The target was rubrerythrin-1 from Clostridium acetobutylicum.

Target sequence: MKSLKGTKTAENLMKAFAGESQARNRYTFYSNTAKKEGYVQISNIFLETAENERMHAKRFFKFLSEGLDDEAVEINGASYPTTLGDTKKNLIAAAKGENEEWTDLYPSFAKTAEDEGFKGVAAAFRLIAAVEKEHEKRYNALLKNIEENKVFEKDEVKFWKCIKCGYIFEGKTAPKVCPACLHPQAYFEILSENY

Starting minibinder sequence: SSNMTLAEISQAQDDVEVVLDEIEDDLAAGKSTSFNAALFVLKEALRLLFSAIRAGEATPAQQRRTERLRRQYRRIFAASLAAGDGDPDANLLR

The predicted pose of the binder on its target:
């Protein structure tokens, strides 16, 4: 890869690395809040997404490491979210941040990388943006469940799985207490097969 | 559902190929580095492309191209493991 010295792409990679790292940290904080509020599935999804953001951050950081000779990169004009509230507020902020990345920030960074001749960097920004769109979708679905009181109750009969012990229950409403392991309703999610 | 246009699918396929070629060139050069972040991005991108195929959003030619890219990904992933990529992040590639 050619040098990143003095390029806008170097600055944009550092902004993206900082943003992904910041989101990763925020999502671990949001995970703790979700668990305390009785949303164990949402807590786990925040942690899963935090790991994804760490890998995105690593992708951007490896370009910086390869394209620079251990030099620091100054950034200007970047801003990052400061939300730390209840789970509903945190989901709103998380979804908004993901939307801004895939609709504007990363497509713009990809164009600048292409213009400066960093084809691999441009590809990374576009591919990661496509993933951020899916993160936004998932956060909005979880938010809708909270807003509509559908986290532990559905309109149709569903299979529910206890996240802690694997007990399966069939019904419209998740049990108030798992009959197998006695964990509270907070530990139930809709059974899914992703294999 | 995916909601990818044909142009978006083509762009993602081009970008996946660029990243696969990058890793393939680095492996051929004997470069001593971890590829797990790049492989992770490829895994997620291929998942999205196959989601678009299942939703009926891709042409038959795009489906065949995505299948070829997945085969290239699998070969490169195996070559990365054989080269001793012991990075703790490797678990995210499963």
């Amino acid at each position: 890869m050619k040098s990143l010295k003095g390029t806008k792409t170097a600055e944009n990679l550092m902004k993206a690395f900082a943003g992904e790292s910041q989101a990763r940290n925020r999502y671990t904080f949001y995970s703790n809040t979700a668990k305390k509020e009785g949303y164990v599935q949402i807590s786990n999804i925040f942690l899963e997404t935090a790991e994804n953001e760490r890998m995105h951050a690593k992708r951007f950081f490896k370009f910086l490491s390869e394209g620079l000779d251990d030099e620091a990169v100054e950034i200007n004009g970047a801003s990052y979210p400061t939300t730390l509230g209840d789970t509903k507020k945190n989901l709103i902020a998380a979804a908004k941040g993901e939307n801004e990345e895939w609709t504007d920030l990363y497509p713009s960074f990809a164009k600048t990388a292409e213009d400066e001749g960093f084809k691999g960097v441009a590809a990374a920004f576009r591919l990661i943006a496509a993933v951020e769109k899916e993160h936004e979708k998932r956060y909005n679905a979880l938010l809708k469940n909270i807003e509509e009181n559908k986290v532990f109750e559905k309109d149709e009969v569903k299979f529910w799985k206890c996240i802690k012990c694997g007990y399966i229950f069939e019904g419209k409403t998740a049990p108030k207490v798992c009959p197998a392991c006695l964990h509270p309703q907070a530990y139930f999610e809709i059974l899914s097969e992703n294999y | 559902s995916s909601n990818m246009t044909l142009a978006e699918i083509s762009q993602a396929q081009d970008d996946v190929e660029v990243v696969l070629d990058e890793i393939e060139d680095d492996l051929a050069a004997g470069k001593s580095t971890s590829f797990n972040a790049a492989l992770f991005v490829l895994k997620e991108a291929l998942r999205l492309l196959f989601s678009a195929i299942r939703a009926g959003e891709a042409t038959p030619a795009q489906q065949r191209r995505t299948e070829r890219l997945r085969r290239q990904y699998r070969r490169i992933f195996a070559a990365s493991l054989a080269a001793g990529d012991g990075d703790p992040d490797a678990n995210l590639l499963r």

Every structure and effect described here came from a computed prediction of the interface, and none was measured.

Let's begin with the starting binder as our baseline, and a mutant carrying V18D and D89Y. V18, in helix 1, lay against target A123, while D89, in helix 4, formed salt bridges with target R54 and K58 and touched M55. Relative to the baseline, the pair was predicted to strongly disfavor complex formation. D18 only grazed target A123, Y89 found no steady partner, and binder D87 lost its bridge to target K58. Lost charge pairing was a plausible cause, though the new charge at position 18 may have contributed.

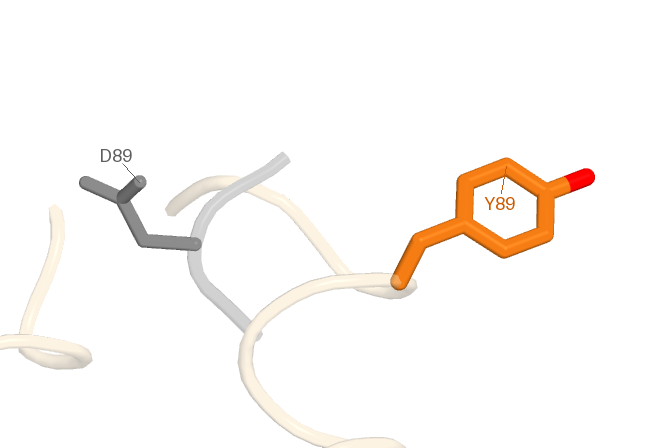
D89Y, with the old binder laid onto the new pose, the old side chain gray and the new one orange; target residues, blue in close-ups, are too distant to appear. In every panel, a dashed line is a polar contact in that particular model; only those that persist from model to model count as bonds in the text.

Next came S1Q and S34Q, both in binder loops. The two serines made backbone hydrogen bonds to target K137 and K62, respectively. If both substitutions were made, binding was expected to be comparable. Q1 now hydrogen-bonded to target E134 and Q34 to target K58, so one set of polar contacts apparently stood in for another. The baseline stayed.

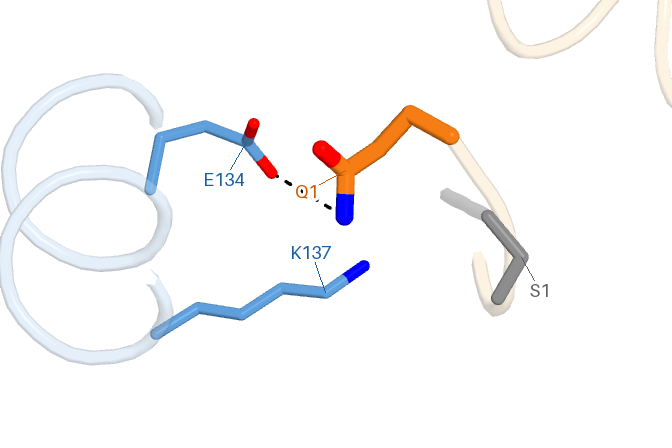
S1Q with target E134 and K137.

The third mutant combined V19W in helix 1 with A38Q and L48M in helix 2. V19 had skimmed target R59, A123 and L127, A38 rested on target R59, and L48 covered target A130, V131 and E134. Computationally, this binder bound far less favorably than the baseline. W19 pressed against target R59, A124 and L127, Q38 stayed on target R59, and M48 kept only target A130. The whole binder shifted, suggesting that the site could not take the added bulk.

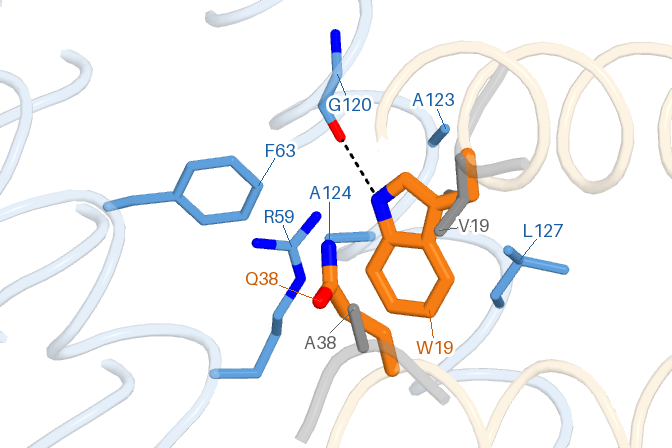
V19W and A38Q with target R59, F63, G120, A123, A124 and L127.

Now consider D15W, L48Y and D89I. D15, in helix 1, bridged to target R126 and touched A123 and L127, while binder L48 and D89 made the contacts we just saw. With all three substitutions present, the binder's hold was predicted to loosen greatly. No reliable placement emerged, so there were no new contacts to interpret. Removing two acids that paired with basic target residues was one possible reason.

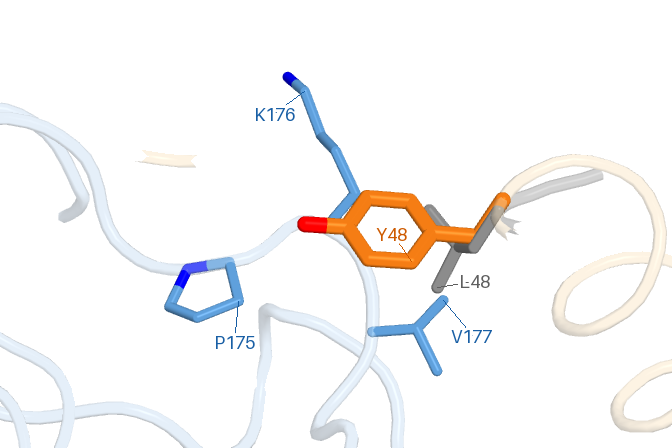
L48Y, with the old binder laid onto the new pose, near target P175, K176 and V177.

Another mutant carried K31R and S34W in a loop, plus N36Y in helix 2. K31 had bridged to target E66, S34 bonded to target K62, and N36 brushed target M55. Relative to the baseline, the trio seemed to disfavor the modelled complex. R31 had no steady partner, W34 lay across target K58 and K62, and Y36 still only grazed target M55. The lost bridge, along with binder T33's lost hydrogen bond to target K62, may have outweighed the new contacts.

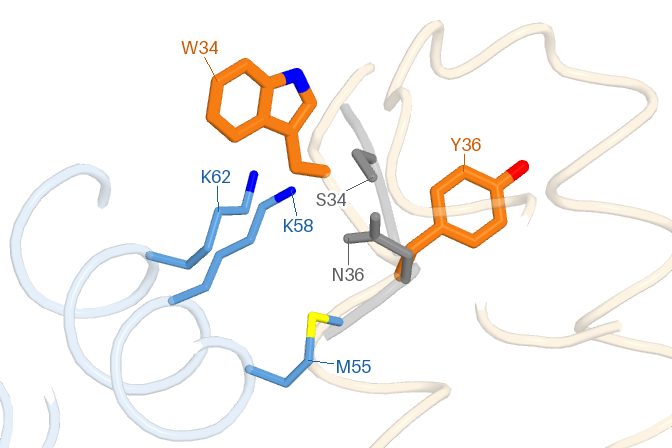
S34W and N36Y with target M55, K58 and K62.

D15L and D89M replaced the two acids that paired with target R126, R54 and K58, this time leaving binder L48 alone. If both were made, binding was expected to be far poorer. Again the binder's position was uncertain. That this happened without any aromatic bulk pointed toward lost charge, although neither acid was changed alone.

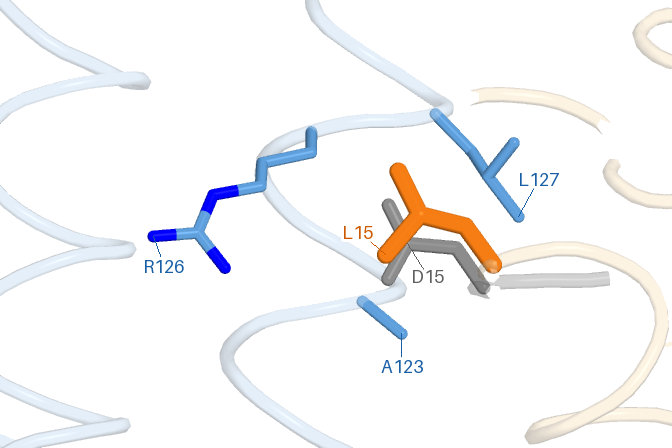
D15L with target A123, R126 and L127.

V41Y changed a single helix 2 residue, which nestled among target R59, L127 and I128. Computationally, the mutant bound much less favorably than the baseline. Y41 kept those neighbors, reached target A124 and hydrogen-bonded to R59, but binder K31, S34 and L48 each lost a contact. The ring was probably too large for a space that suited valine, so local gains came at the expense of the wider fit.

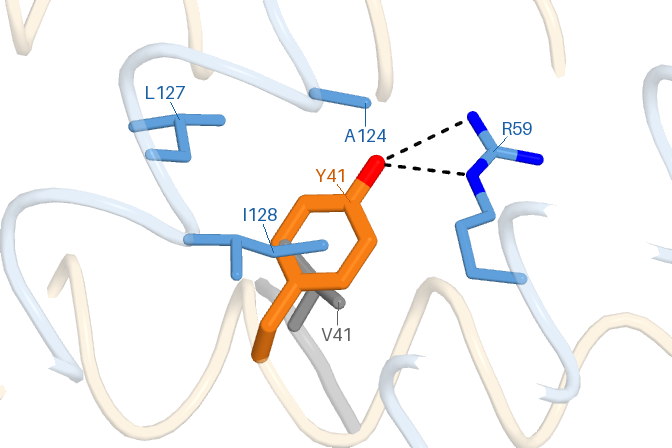
V41Y with target R59, A124, L127 and I128.

Then came Q11Y, in helix 1, where the glutamine leaned on target R126. With tyrosine there, the hold was predicted to loosen sharply. Y11 made no lasting contact, and the distant bridges from binder D87 to target K58 and binder D89 to target R54 disappeared. The ring may have disturbed how the whole binder sat.

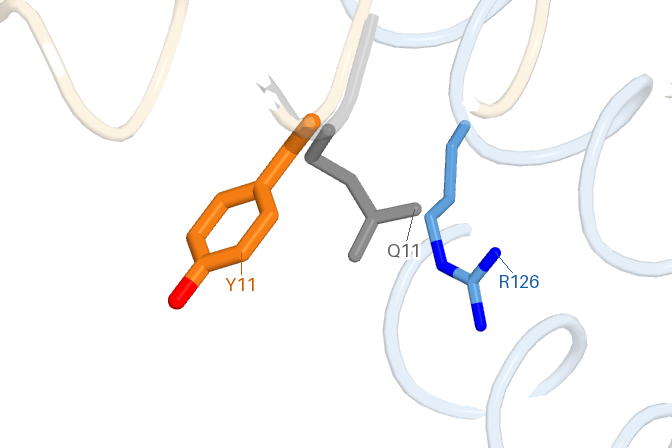
Q11Y with target R126.

Take E44Q, E67R and N91R together. E44, in helix 2, touched target V131, whereas E67 in helix 3 and N91 in helix 4 had no regular partners. Relative to the baseline, the set seemed to slightly favor the modelled complex, and it became the new baseline. Q44 kept target V131 and added hydrogen bonds to target N52 and H56. R67 stayed out of contact, and R91 sat near the like charge of target R54. The amide's bonds offered the likeliest explanation, but no mutant isolated them.

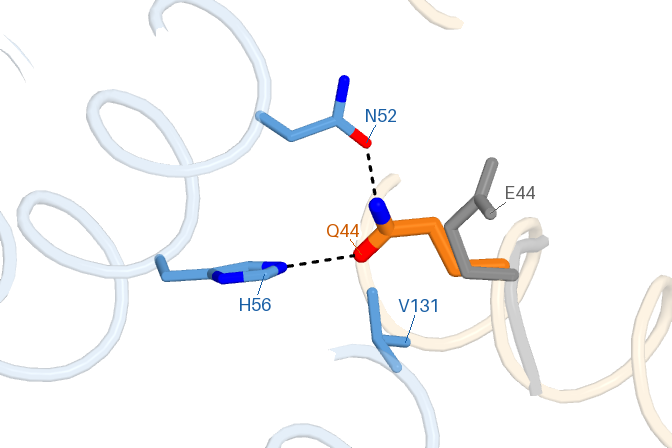
E44Q with target N52, H56 and V131.

On that background, L92Q replaced a helix 4 leucine lying against target E51 and M55. If this substitution was made, predicted binding was comparable. Q92 kept both neighbors and hydrogen-bonded to target E51, while contacts elsewhere were traded. The position apparently tolerated a polar side chain of similar size, but the baseline kept leucine.

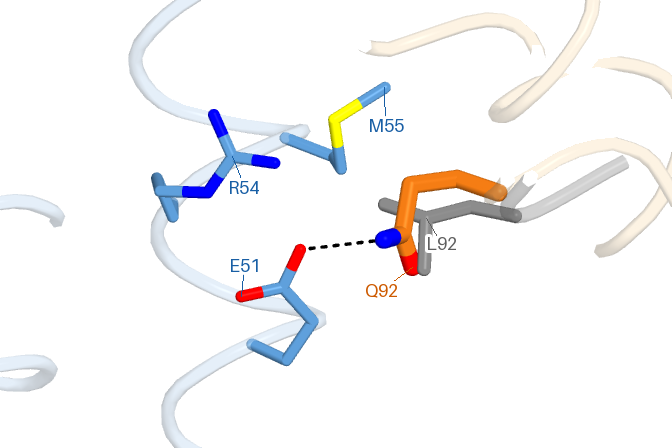
L92Q with target E51, R54 and M55.

A12I enlarged a helix 1 residue that scarcely reached target L127. Computationally, this binder bound slightly more favorably, and it became the baseline. I12 settled against target L127 and A130, presumably filling a hydrophobic gap that alanine had left open.

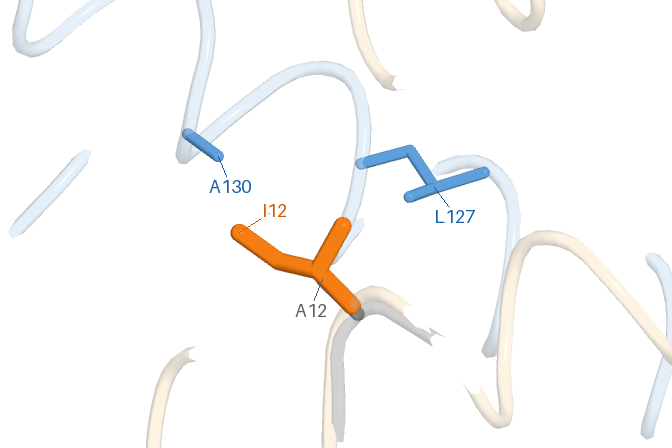
A12I with target L127 and A130.

Farther along that helix, V18I enlarged the valine resting on target A123. With isoleucine present, the hold was expected to stay much the same. I18 touched target K119 as well as A123, and binder E22 exchanged a bridge to target R59 for a bond to the backbone of target G120. The extra contact seemed to add little, and valine stayed.

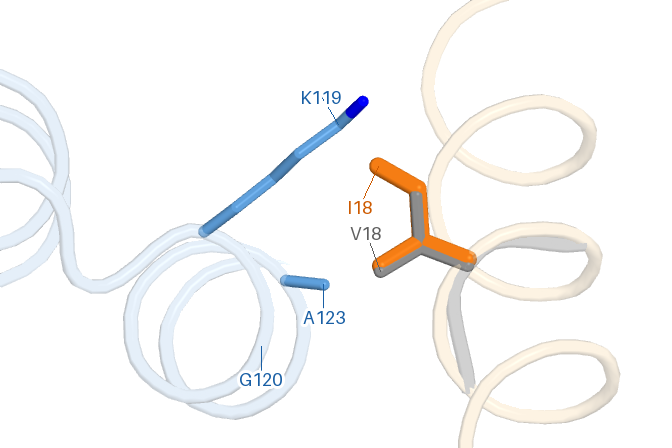
V18I with target K119, G120 and A123.

The next mutant joined L48I, R91K and L92A. L48 covered target A130, V131 and E134, R91 lay near target R54, and L92 touched target E51 and M55. Relative to the baseline, these probably disfavored the predicted complex. I48 kept the same neighbors, while K91 and A92 had no steady contacts. Alanine may have been too short to preserve the packing that leucine and glutamine both supplied at position 92.

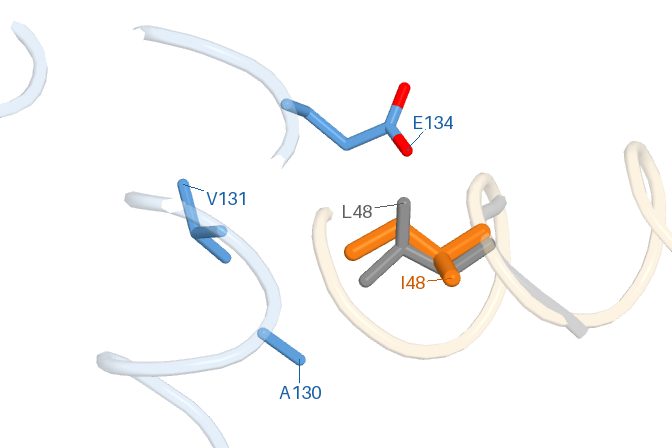
L48I with target A130, V131 and E134.

L48I was also paired with D21T, at a helix 1 position with no regular target partner. If both were made, binding was expected to be comparable, and the baseline stood. T21 remained out of contact and I48 covered leucine's patch, which suggested that either aliphatic shape could serve.

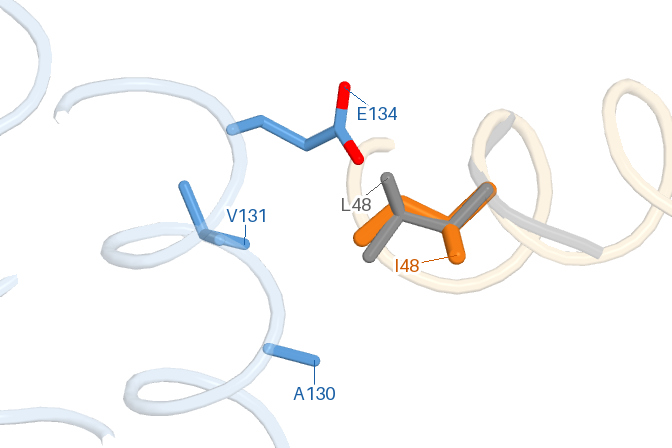
L48I, from the D21T mutant, with target A130, V131 and E134.

What about L48I alone, on that same patch? Computationally, it bound comparably to the baseline and was not carried forward. I48 again met target A130, V131 and E134, although binder I12, V41 and Q44 each lost a contact. This made positions 91 and 92 the likelier source of the probable decline we saw earlier.

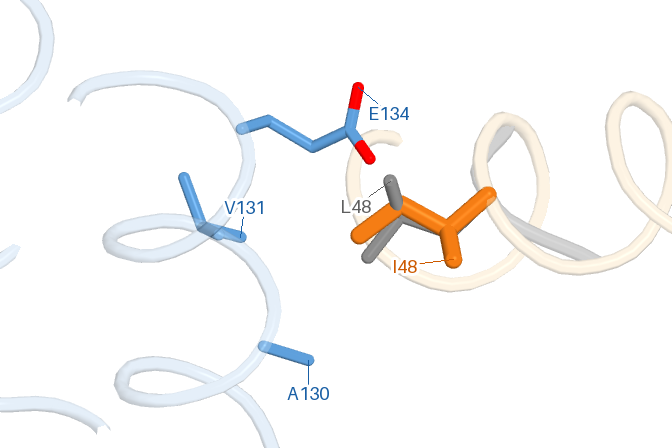
L48I alone with target A130, V131 and E134.

R47D, combined with L48I, reversed the charge of a helix 2 neighbor that made no lasting target contact. Provided both were present, the hold was predicted to remain about the same. D47 found no partner either, which may explain why its charge mattered little, and I48 kept its usual contacts. The baseline was unchanged.

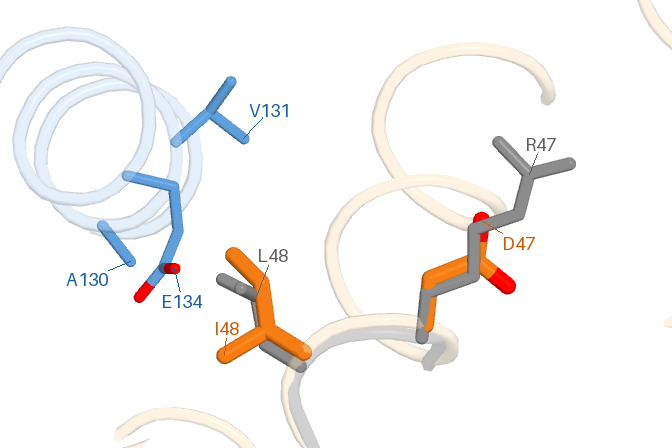
L48I and R47D with target A130, V131 and E134.

Now take N36V and Y73W. N36, in helix 2, brushed target M55, and Y73, in helix 3, had no steady target contact. Relative to the baseline, the pair was predicted to favor complex formation, and both were kept. V36 still only grazed target M55, and W73 stayed off the interface. The contacts did not explain the gain; an effect on the binder's own fold was possible, from either substitution.

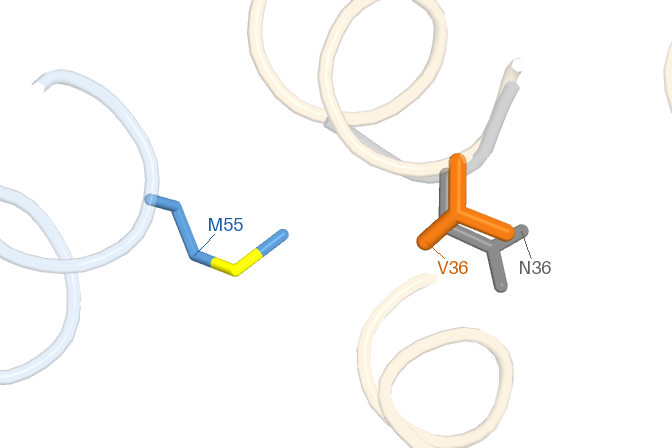
N36V with target M55.

That mutant was the best overall. It carried A12I, N36V, E44Q, E67R, Y73W and N91R, and was predicted to bind far better than the starting binder, with a confidently placed interface.

Final minibinder sequence: SSNMTLAEISQIQDDVEVVLDEIEDDLAAGKSTSFVAALFVLKQALRLLFSAIRAGEATPAQQRRTRRLRRQWRRIFAASLAAGDGDPDARLLR

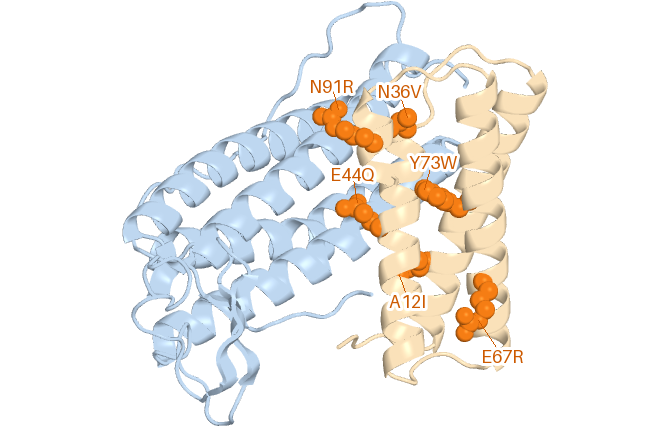
The final complex, with the target pale blue, the binder pale orange and the side chains that differ from the start as orange spheres.

So what did the predictions favor against this target? At the center, they favored modest aliphatic side chains over target A123, L127, I128, A130 and V131, supplied by binder I12, V16, V18, V41 and either leucine or isoleucine at 48. Alongside these, binder A37, A38 and F40 covered the target helix bearing N52, M55, K58 and R59, and leucine or glutamine at 92 reached target E51 and M55. Around that packing, they favored acids facing the target's basic residues, with binder D15 at target R126, binder D87 at target K58, and binder D89 at target R54 and K58. A neutral amide at binder 44, bonded to target H56, belonged to a favored combination, as did binder V36 and W73, though none earned credit alone. The predictions argued against tyrosine at binder 11 or 41, against combinations that removed D15 or D89 or added bulk at 19 and 38, and, less firmly, against trimming position 92 to alanine.